# A nanobody against a transposase IS4-like domain

The target is a transposase IS4-like domain-containing protein from an unclassified Sporosarcina, and the binder is a 121-residue nanobody. All structures and binding effects here come from computational prediction, not measurement.

Target sequence: MQFLLRVRKTFRVETIRAYKPTHPYVKRNNLVSILTRKEICQYIEFVDEEGTTFHLLTNRLDLSETKILETYKNRWYIELFFKWIKQHLRVNHLFSHSPKGIWNQMFITLITFALI

Starting nanobody: QVQLVESGGGLVQAGGSLRLSCAASGFIFSESVMAWYRQAPGKEREWVAAIDVGDGDARYADSVKGRFTISRDNAKNTVYLQMNSLKPEDTAVYYCNVLQRYDNRPILMYWGQGTQVTVSA

Co-folded model of the target and the binder:
Amino acid sequence: MQFLLRVRKTFRVETIRAYKPTHPYVKRNNLVSILTRKEICQYIEFVDEEGTTFHLLTNRLDLSETKILETYKNRWYIELFFKWIKQHLRVNHLFSHSPKGIWNQMFITLITFALI
Amino acid sequence: QVQLVESGGGLVQAGGSLRLSCAASGFIFSESVMAWYRQAPGKEREWVAAIDVGDGDARYADSVKGRFTISRDNAKNTVYLQMNSLKPEDTAVYYCNVLQRYDNRPILMYWGQGTQVTVSA
Repeated sequence: MQFLLRVRKTFRVETIRAYKPTHPYVKRNNLVSILTRKEICQYIEFVDEEGTTFHLLTNRLDLSETKILETYKNRWYIELFFKWIKQHLRVNHLFSHSPKGIWNQMFITLITFALI
Repeated sequence: QVQLVESGGGLVQAGGSLRLSCAASGFIFSESVMAWYRQAPGKEREWVAAIDVGDGDARYADSVKGRFTISRDNAKNTVYLQMNSLKPEDTAVYYCNVLQRYDNRPILMYWGQGTQVTVSA
């Protein structure tokens, strides 16, 4: 089972080897073990343009630093998009029970998001 | 080219001991991370132990802590797995593995052929 997760900075890992980062935004790239997994993982700490620190854990040793960051960034945008929909248009309180009405509400929500 | 050759497997009764060896060539041994994995029939391959060959620091899976010890001999380019207090659940093919990272590339893994360990009740 493949995964790429953001963890809290307090998440317990045991470092096996610390590698020198090569991507400008990456501050740590470590080979780690964790108690709950039967596999060696990669632990990435990066700081974005705004100074926000992210701690990533993955079993995808086959990905470069760049690809890990791209993969996480794409998921992040999708999560923010659906969070914005829930907050601003209350999609979970549908105006209609018909399939056509549900589709129309979601379409209006997407247009509103694109205007921001 | 990277070569890893495991040896030392065999049949042993529960409570017994075995020492596995992994002879390594084709890379800078002292700069590597080396590991043991195992795979029992019908199960996924699982990590057992790892060692940073440079400083000798070792890490273990919970299921083997206190029973298994990973070590290295830089003069022989060899990594060992001392397995004590063996249980039938430790029955598996044991694989030696080296993990290498060069520059901005992915982490590369190279595997040995495996050695069978069988623990009888």

Numbering runs sequentially along each chain, without an antibody scheme. In the starting model, the binder's CDR1 and CDR2 meet the target strand running from Glu14 to Arg17. Framework residues Glu46 and Trp47 lie against the target loop around Lys38, while CDR3 reaches target Tyr19, Thr22 and the stretch from Leu61 to Glu65.

Each round mutates the baseline, meaning the best binder so far, and is compared with it.

## The Glu14 to Arg17 strand and the Leu61 loop

With Asp52 to Arg installed in CDR2, the nanobody is predicted to be a far inferior binder. Asp52 forms a salt bridge with target Arg17, whereas the mutant finds no reliable placement. Setting one positive charge against another probably turns attraction into repulsion. The baseline stays.

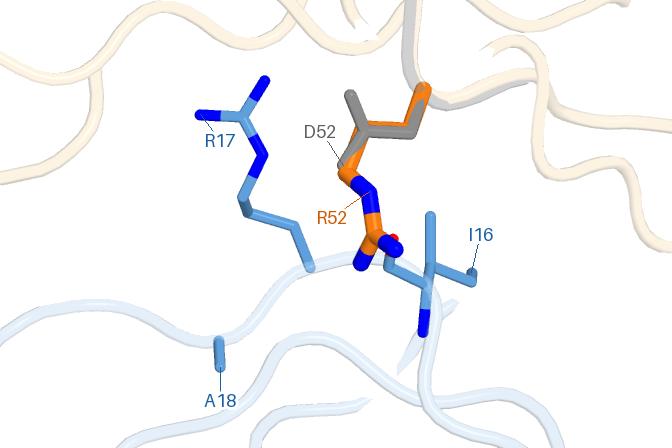
Asp52 to Arg, overlaid on the earlier pose near target Ile16 and Arg17, with the old side chain gray, the new one orange and target residues blue. These views use one predicted model apiece and draw its polar contacts as dashes; the text follows the consensus of the predictions, so the two can differ.

When it comes to Ile107 to Val in CDR3, predicted binding gets worse. Ile107 rests against target Tyr19, Gln42 and Leu61, and its backbone hydrogen-bonds to that of Leu61. The valine variant's position is uncertain, but a side chain one carbon shorter may underfill this largely hydrophobic patch. Isoleucine is retained.

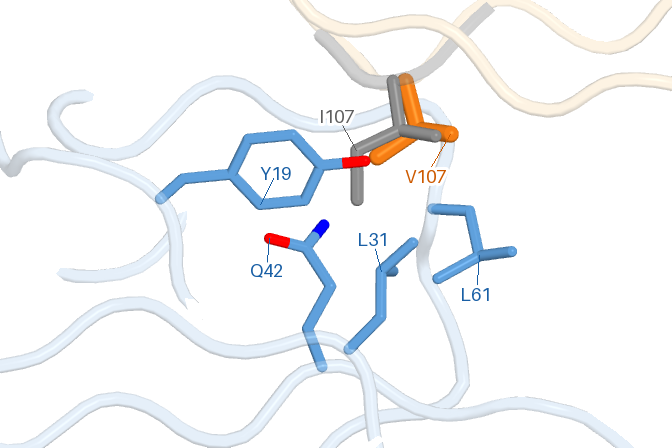
Ile107 to Val beside target Tyr19, Leu31, Gln42 and Leu61.

Adding Arg59 to Thr in CDR2 is expected to tighten binding. Threonine gives up a salt bridge to target Glu14 and a hydrogen bond to the Thr15 backbone, yet still packs against Glu14 and Ile16. Binder Asp52 also gains packing with target Arg17. A more compact side chain may let CDR2 settle against the strand. Thr59 enters the baseline.

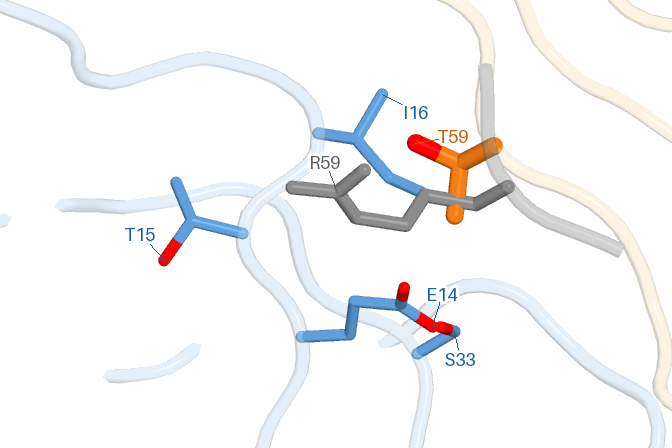
Arg59 to Thr beside target Glu14, Thr15 and Ile16.

With Pro106 to Ala in CDR3, the model predicts a much poorer binder. Proline lies against target Asp62, Leu63 and Ser64, and the mutant cannot be placed with confidence. The rigid ring may brace the loop in its present sequence, so proline stays.

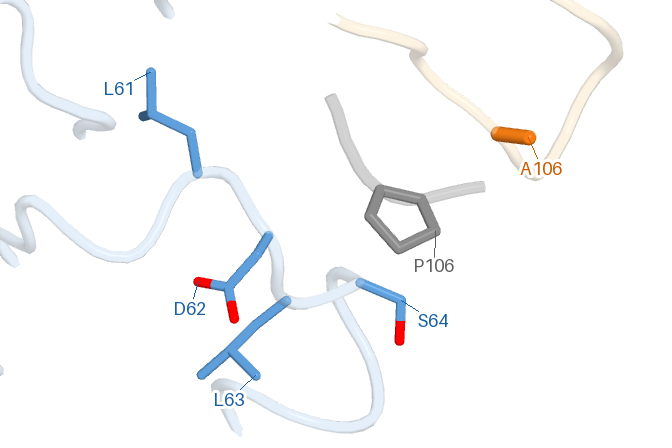
Pro106 to Ala, overlaid on the earlier pose near target Leu61 to Ser64.

For Asp52 to Leu, predicted binding falls sharply. Aspartate both packs against and pairs with target Arg17, while the leucine variant has no dependable pose. Leucine is similarly branched but uncharged, which suggests that the negative charge matters. The mutation is dropped.

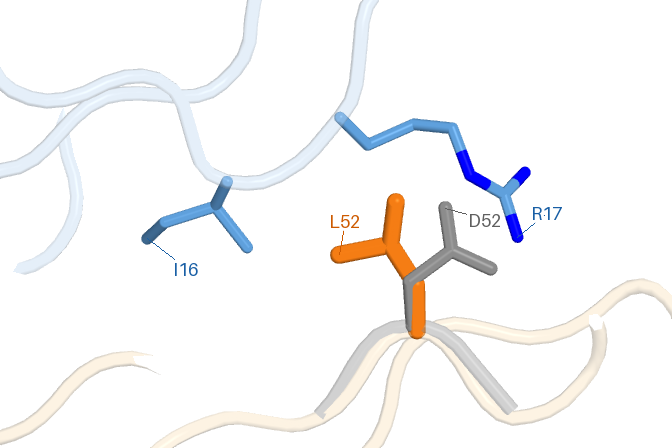
Asp52 to Leu, overlaid on the earlier pose near target Ile16 and Arg17.

## Around target Arg17 and Tyr19

Adding Ser32 to Val in CDR1 and Arg101 to Ser in CDR3 is expected to weaken binding. Val32 only grazes target Arg17, losing a backbone hydrogen bond. Ser101 keeps contact with target Tyr19 but lacks arginine's hydrogen bonds to Thr22 and the Lys20 backbone, and its salt bridge to Glu65. Either mutation could be responsible, and neither is kept.

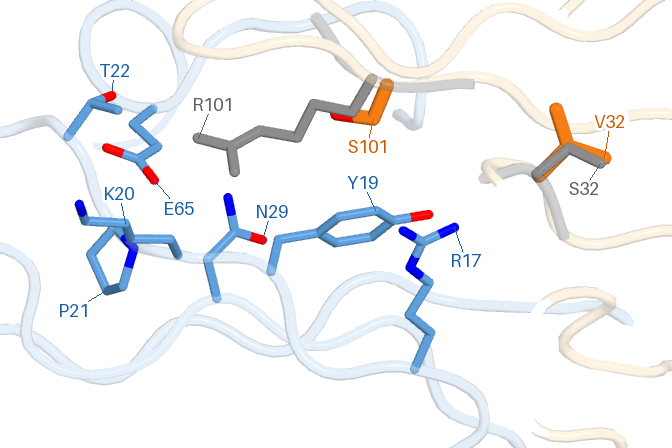
Ser32 to Val and Arg101 to Ser, with target Arg17, Tyr19, Lys20, Thr22 and Glu65.

With Val33 to Leu in CDR1 and Gly54 to Phe in CDR2, the binder is predicted to be far worse. Val33 sits against target Arg17 and Leu31, and Gly54 just brushes Arg17. The pair yields no trustworthy placement. Extra bulk may crowd this region, though the two effects cannot be separated. Both are discarded.

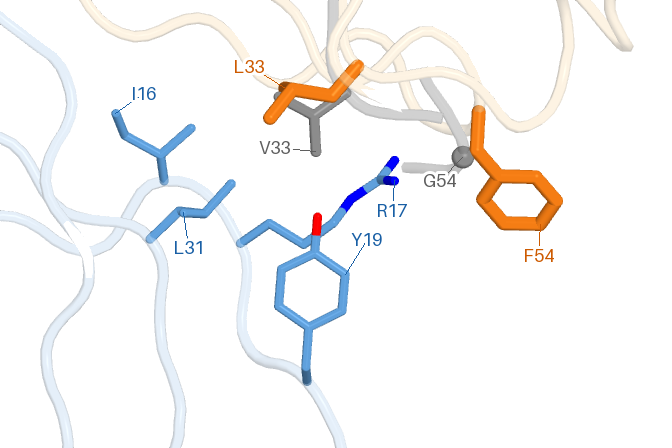
Val33 to Leu and Gly54 to Phe near target Ile16, Arg17 and Leu31.

As for Asp52 to Glu, modelled binding worsens. The salt bridge to target Arg17 survives, but the packing against it goes. The binder also loses its Lys65 salt bridge to target Glu14 and its Ile107 contact with target Leu31, while its Met109 picks up target Leu61. Alongside the arginine and leucine results, this suggests that position 52 needs both negative charge and short reach. Aspartate remains.

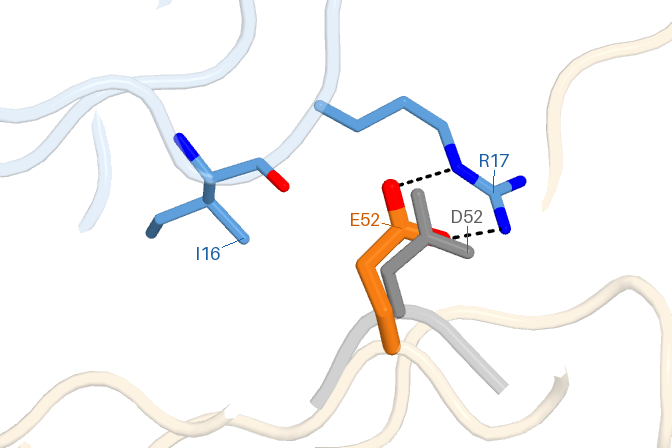
Asp52 to Glu beside target Ile16 and Arg17.

Introducing Glu31 to Pro in CDR1 with Ile107 to Asn is expected to make binding much weaker. The Glu31 backbone hydrogen-bonds to target Arg17, and Ile107 in this baseline covers target Leu31 and Leu61. The mutant's pose is unresolved. Proline could distort CDR1, or polar asparagine could suit the leucines poorly. The baseline is unchanged.

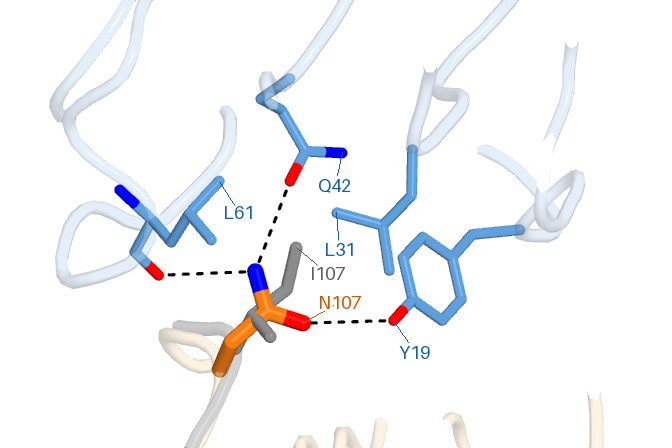
Ile107 to Asn beside target Tyr19, Leu31, Gln42 and Leu61.

With Arg101 to Tyr and Ile107 to Leu installed, the prediction is a far inferior binder. Tyr101 touches target Tyr19 but makes none of arginine's polar contacts. Leu107 keeps the backbone bond to target Leu61, yet packs on Tyr19 instead of Leu31 and Leu61. Its different branching may matter, but this pair does not isolate it. Neither carries forward.

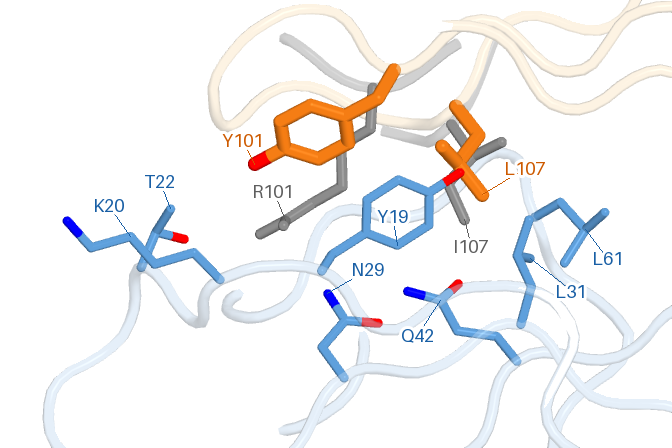
Arg101 to Tyr and Ile107 to Leu among target Tyr19, Lys20, Thr22, Leu31 and Leu61.

## The CDR3 tip and the Ile16 surface

When it comes to Arg105 to Gly in CDR3, predicted binding improves. Arginine has no persistent target contact, glycine merely skims target Ser64, and binder Pro106 loses its packing there. The contacts do not explain the gain, though glycine may allow a more favorable turn. Gly105 joins the baseline.

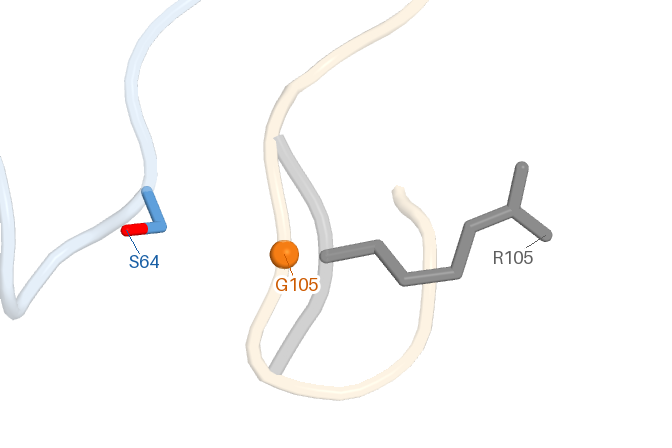
Arg105 to Gly near target Ser64.

Adding Arg101 to Lys is expected to leave binding about the same. Lysine still lies against target Tyr19, but loses the hydrogen bond to the Lys20 backbone and the salt bridge to Glu65. Those bonds therefore seem dispensable here, and a long, positive side chain may be enough. With no clear gain, arginine stays.

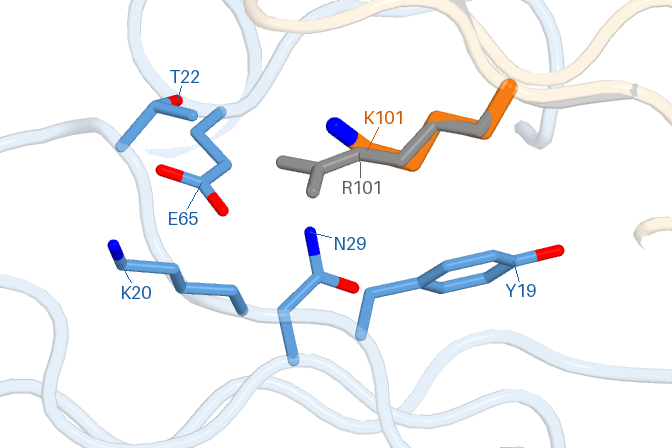
Arg101 to Lys with target Tyr19, Lys20, Thr22 and Glu65.

With Ala50 to Asn in CDR2, the computed result is a much weaker binder. Alanine's methyl group meets target Ile16, and the mutant has no convincing pose. A larger, polar group probably fits badly against this hydrophobic surface. Alanine is kept.

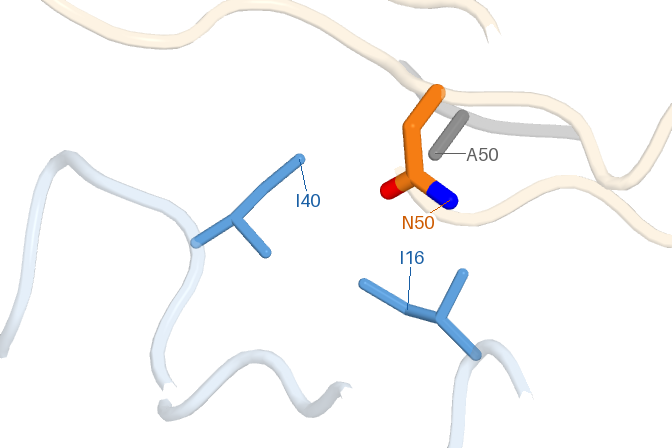
Ala50 to Asn near target Ile16 and Ile40.

For Thr59 to His together with Pro106 to Ala, predicted binding gets better. Histidine preserves the packing against target Glu14 and Ile16 and adds a hydrogen bond to Glu14, although binder Lys65 loses its salt bridge there. Ala106 touches the target only lightly. Nearby, binder Asn104 trades packing on target Thr22 for a backbone hydrogen bond to it, packs against Ser64 and pairs backbones with Glu65.

Neither mutation can take sole credit, and both enter the baseline. Pro106 to Ala was strongly unfavorable alone in an earlier baseline, so its effect appears to depend on context, perhaps on the neighboring Gly105.

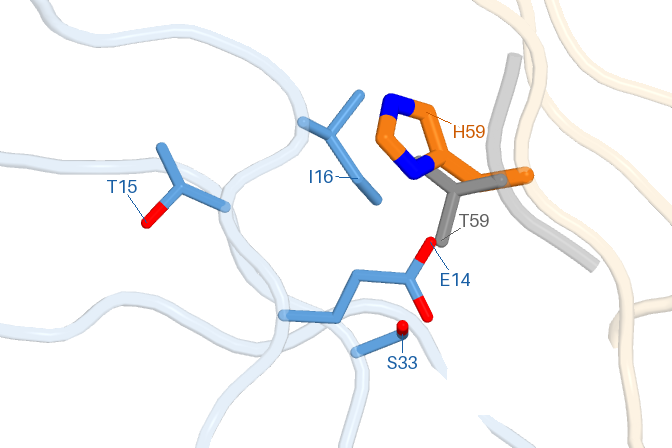
Thr59 to His beside target Glu14, Thr15 and Ile16.

## Near the target glutamates

Adding Gly105 to Glu and Leu108 to Ala in CDR3 is expected to weaken binding. Where glycine makes only glancing contacts, glutamate packs more closely and hydrogen-bonds to target Thr22 and the Glu65 backbone. However, it also brings its negative charge near that of Glu65. Ala108 loses leucine's contact with target Asp62, and binder Asn104 lets go of target Thr22 and Ser64. Repulsion, lost packing or both may outweigh the new bonds. The pair is dropped.

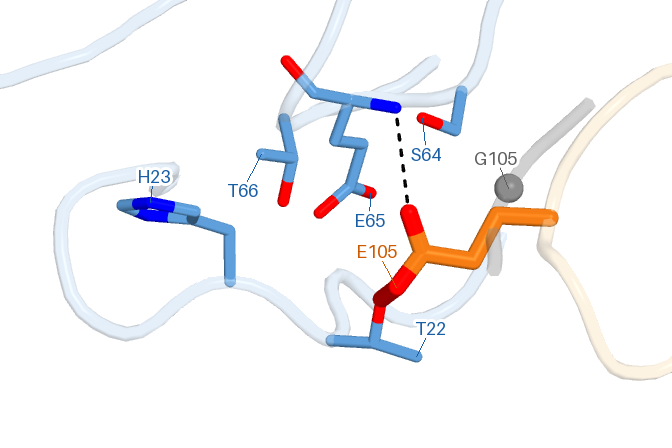
Gly105 to Glu near target Thr22, Ser64 and Glu65.

With Glu31 to Tyr and His59 to Arg installed, the binder is predicted to be far inferior. Tyr31 preserves the backbone bond to target Arg17. Arg59 keeps target Ile16 and reaches the Thr15 backbone, but gives up histidine's contacts with Glu14. Binder Asp52 loses packing on target Arg17, and binder Ile107 loses a backbone bond to target Asp62. This agrees with the earlier gain from removing Arg59, although Tyr31 may contribute. The baseline holds.

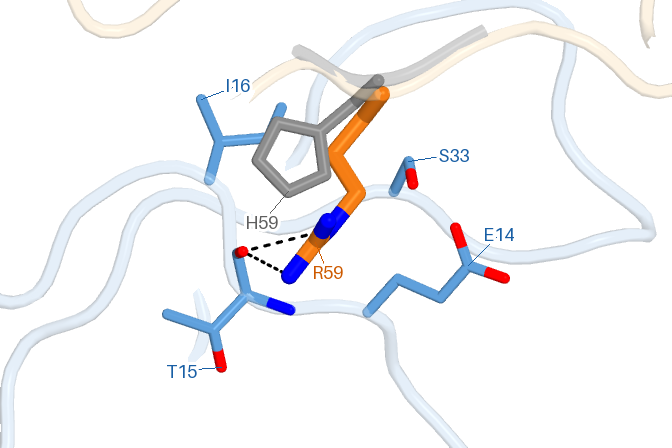
His59 to Arg beside target Glu14, Thr15 and Ile16.

## What this target wants

The best design carries Arg59 to His, Arg105 to Gly and Pro106 to Ala. It has a confidently modelled interface and is predicted to bind far better than the starting nanobody.

Final nanobody: QVQLVESGGGLVQAGGSLRLSCAASGFIFSESVMAWYRQAPGKEREWVAAIDVGDGDAHYADSVKGRFTISRDNAKNTVYLQMNSLKPEDTAVYYCNVLQRYDNGAILMYWGQGTQVTVSA

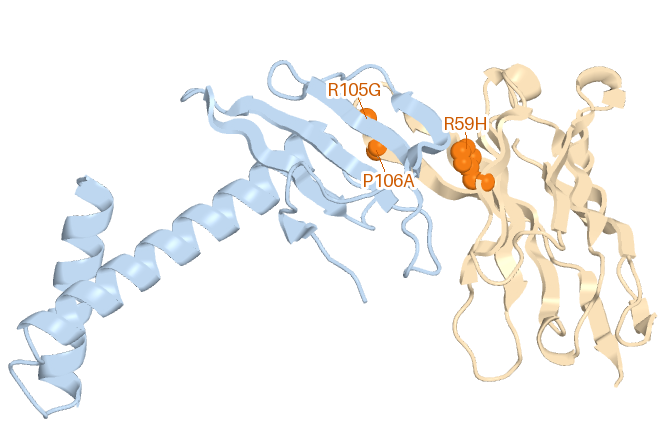
The final complex, with the target pale blue, the binder pale orange and side chains that differ from the start as orange spheres.

The predictions favor a short, acidic Asp52 facing target Arg17, a small Ala50 against target Ile16, and histidine or threonine over arginine at binder position 59. In CDR3, they favor Ile107 on the patch formed by target Tyr19, Leu31 and Leu61, with arginine or lysine at 101. Glycine suits position 105, and Ala106 is supported only alongside Gly105 and His59.

The model also rests on CDR1 backbone bonds to target Arg17, and on binder Glu46, Trp47 and Leu99 around target Lys38 to Ile40, though those three positions are never varied.

The predictions argue against reversing, removing or extending the charge at binder position 52, placing a larger polar group at 50, and shortening Ile107. Paired mutations suggest, less firmly, avoiding extra bulk near target Arg17 and negative charge beside target Glu65.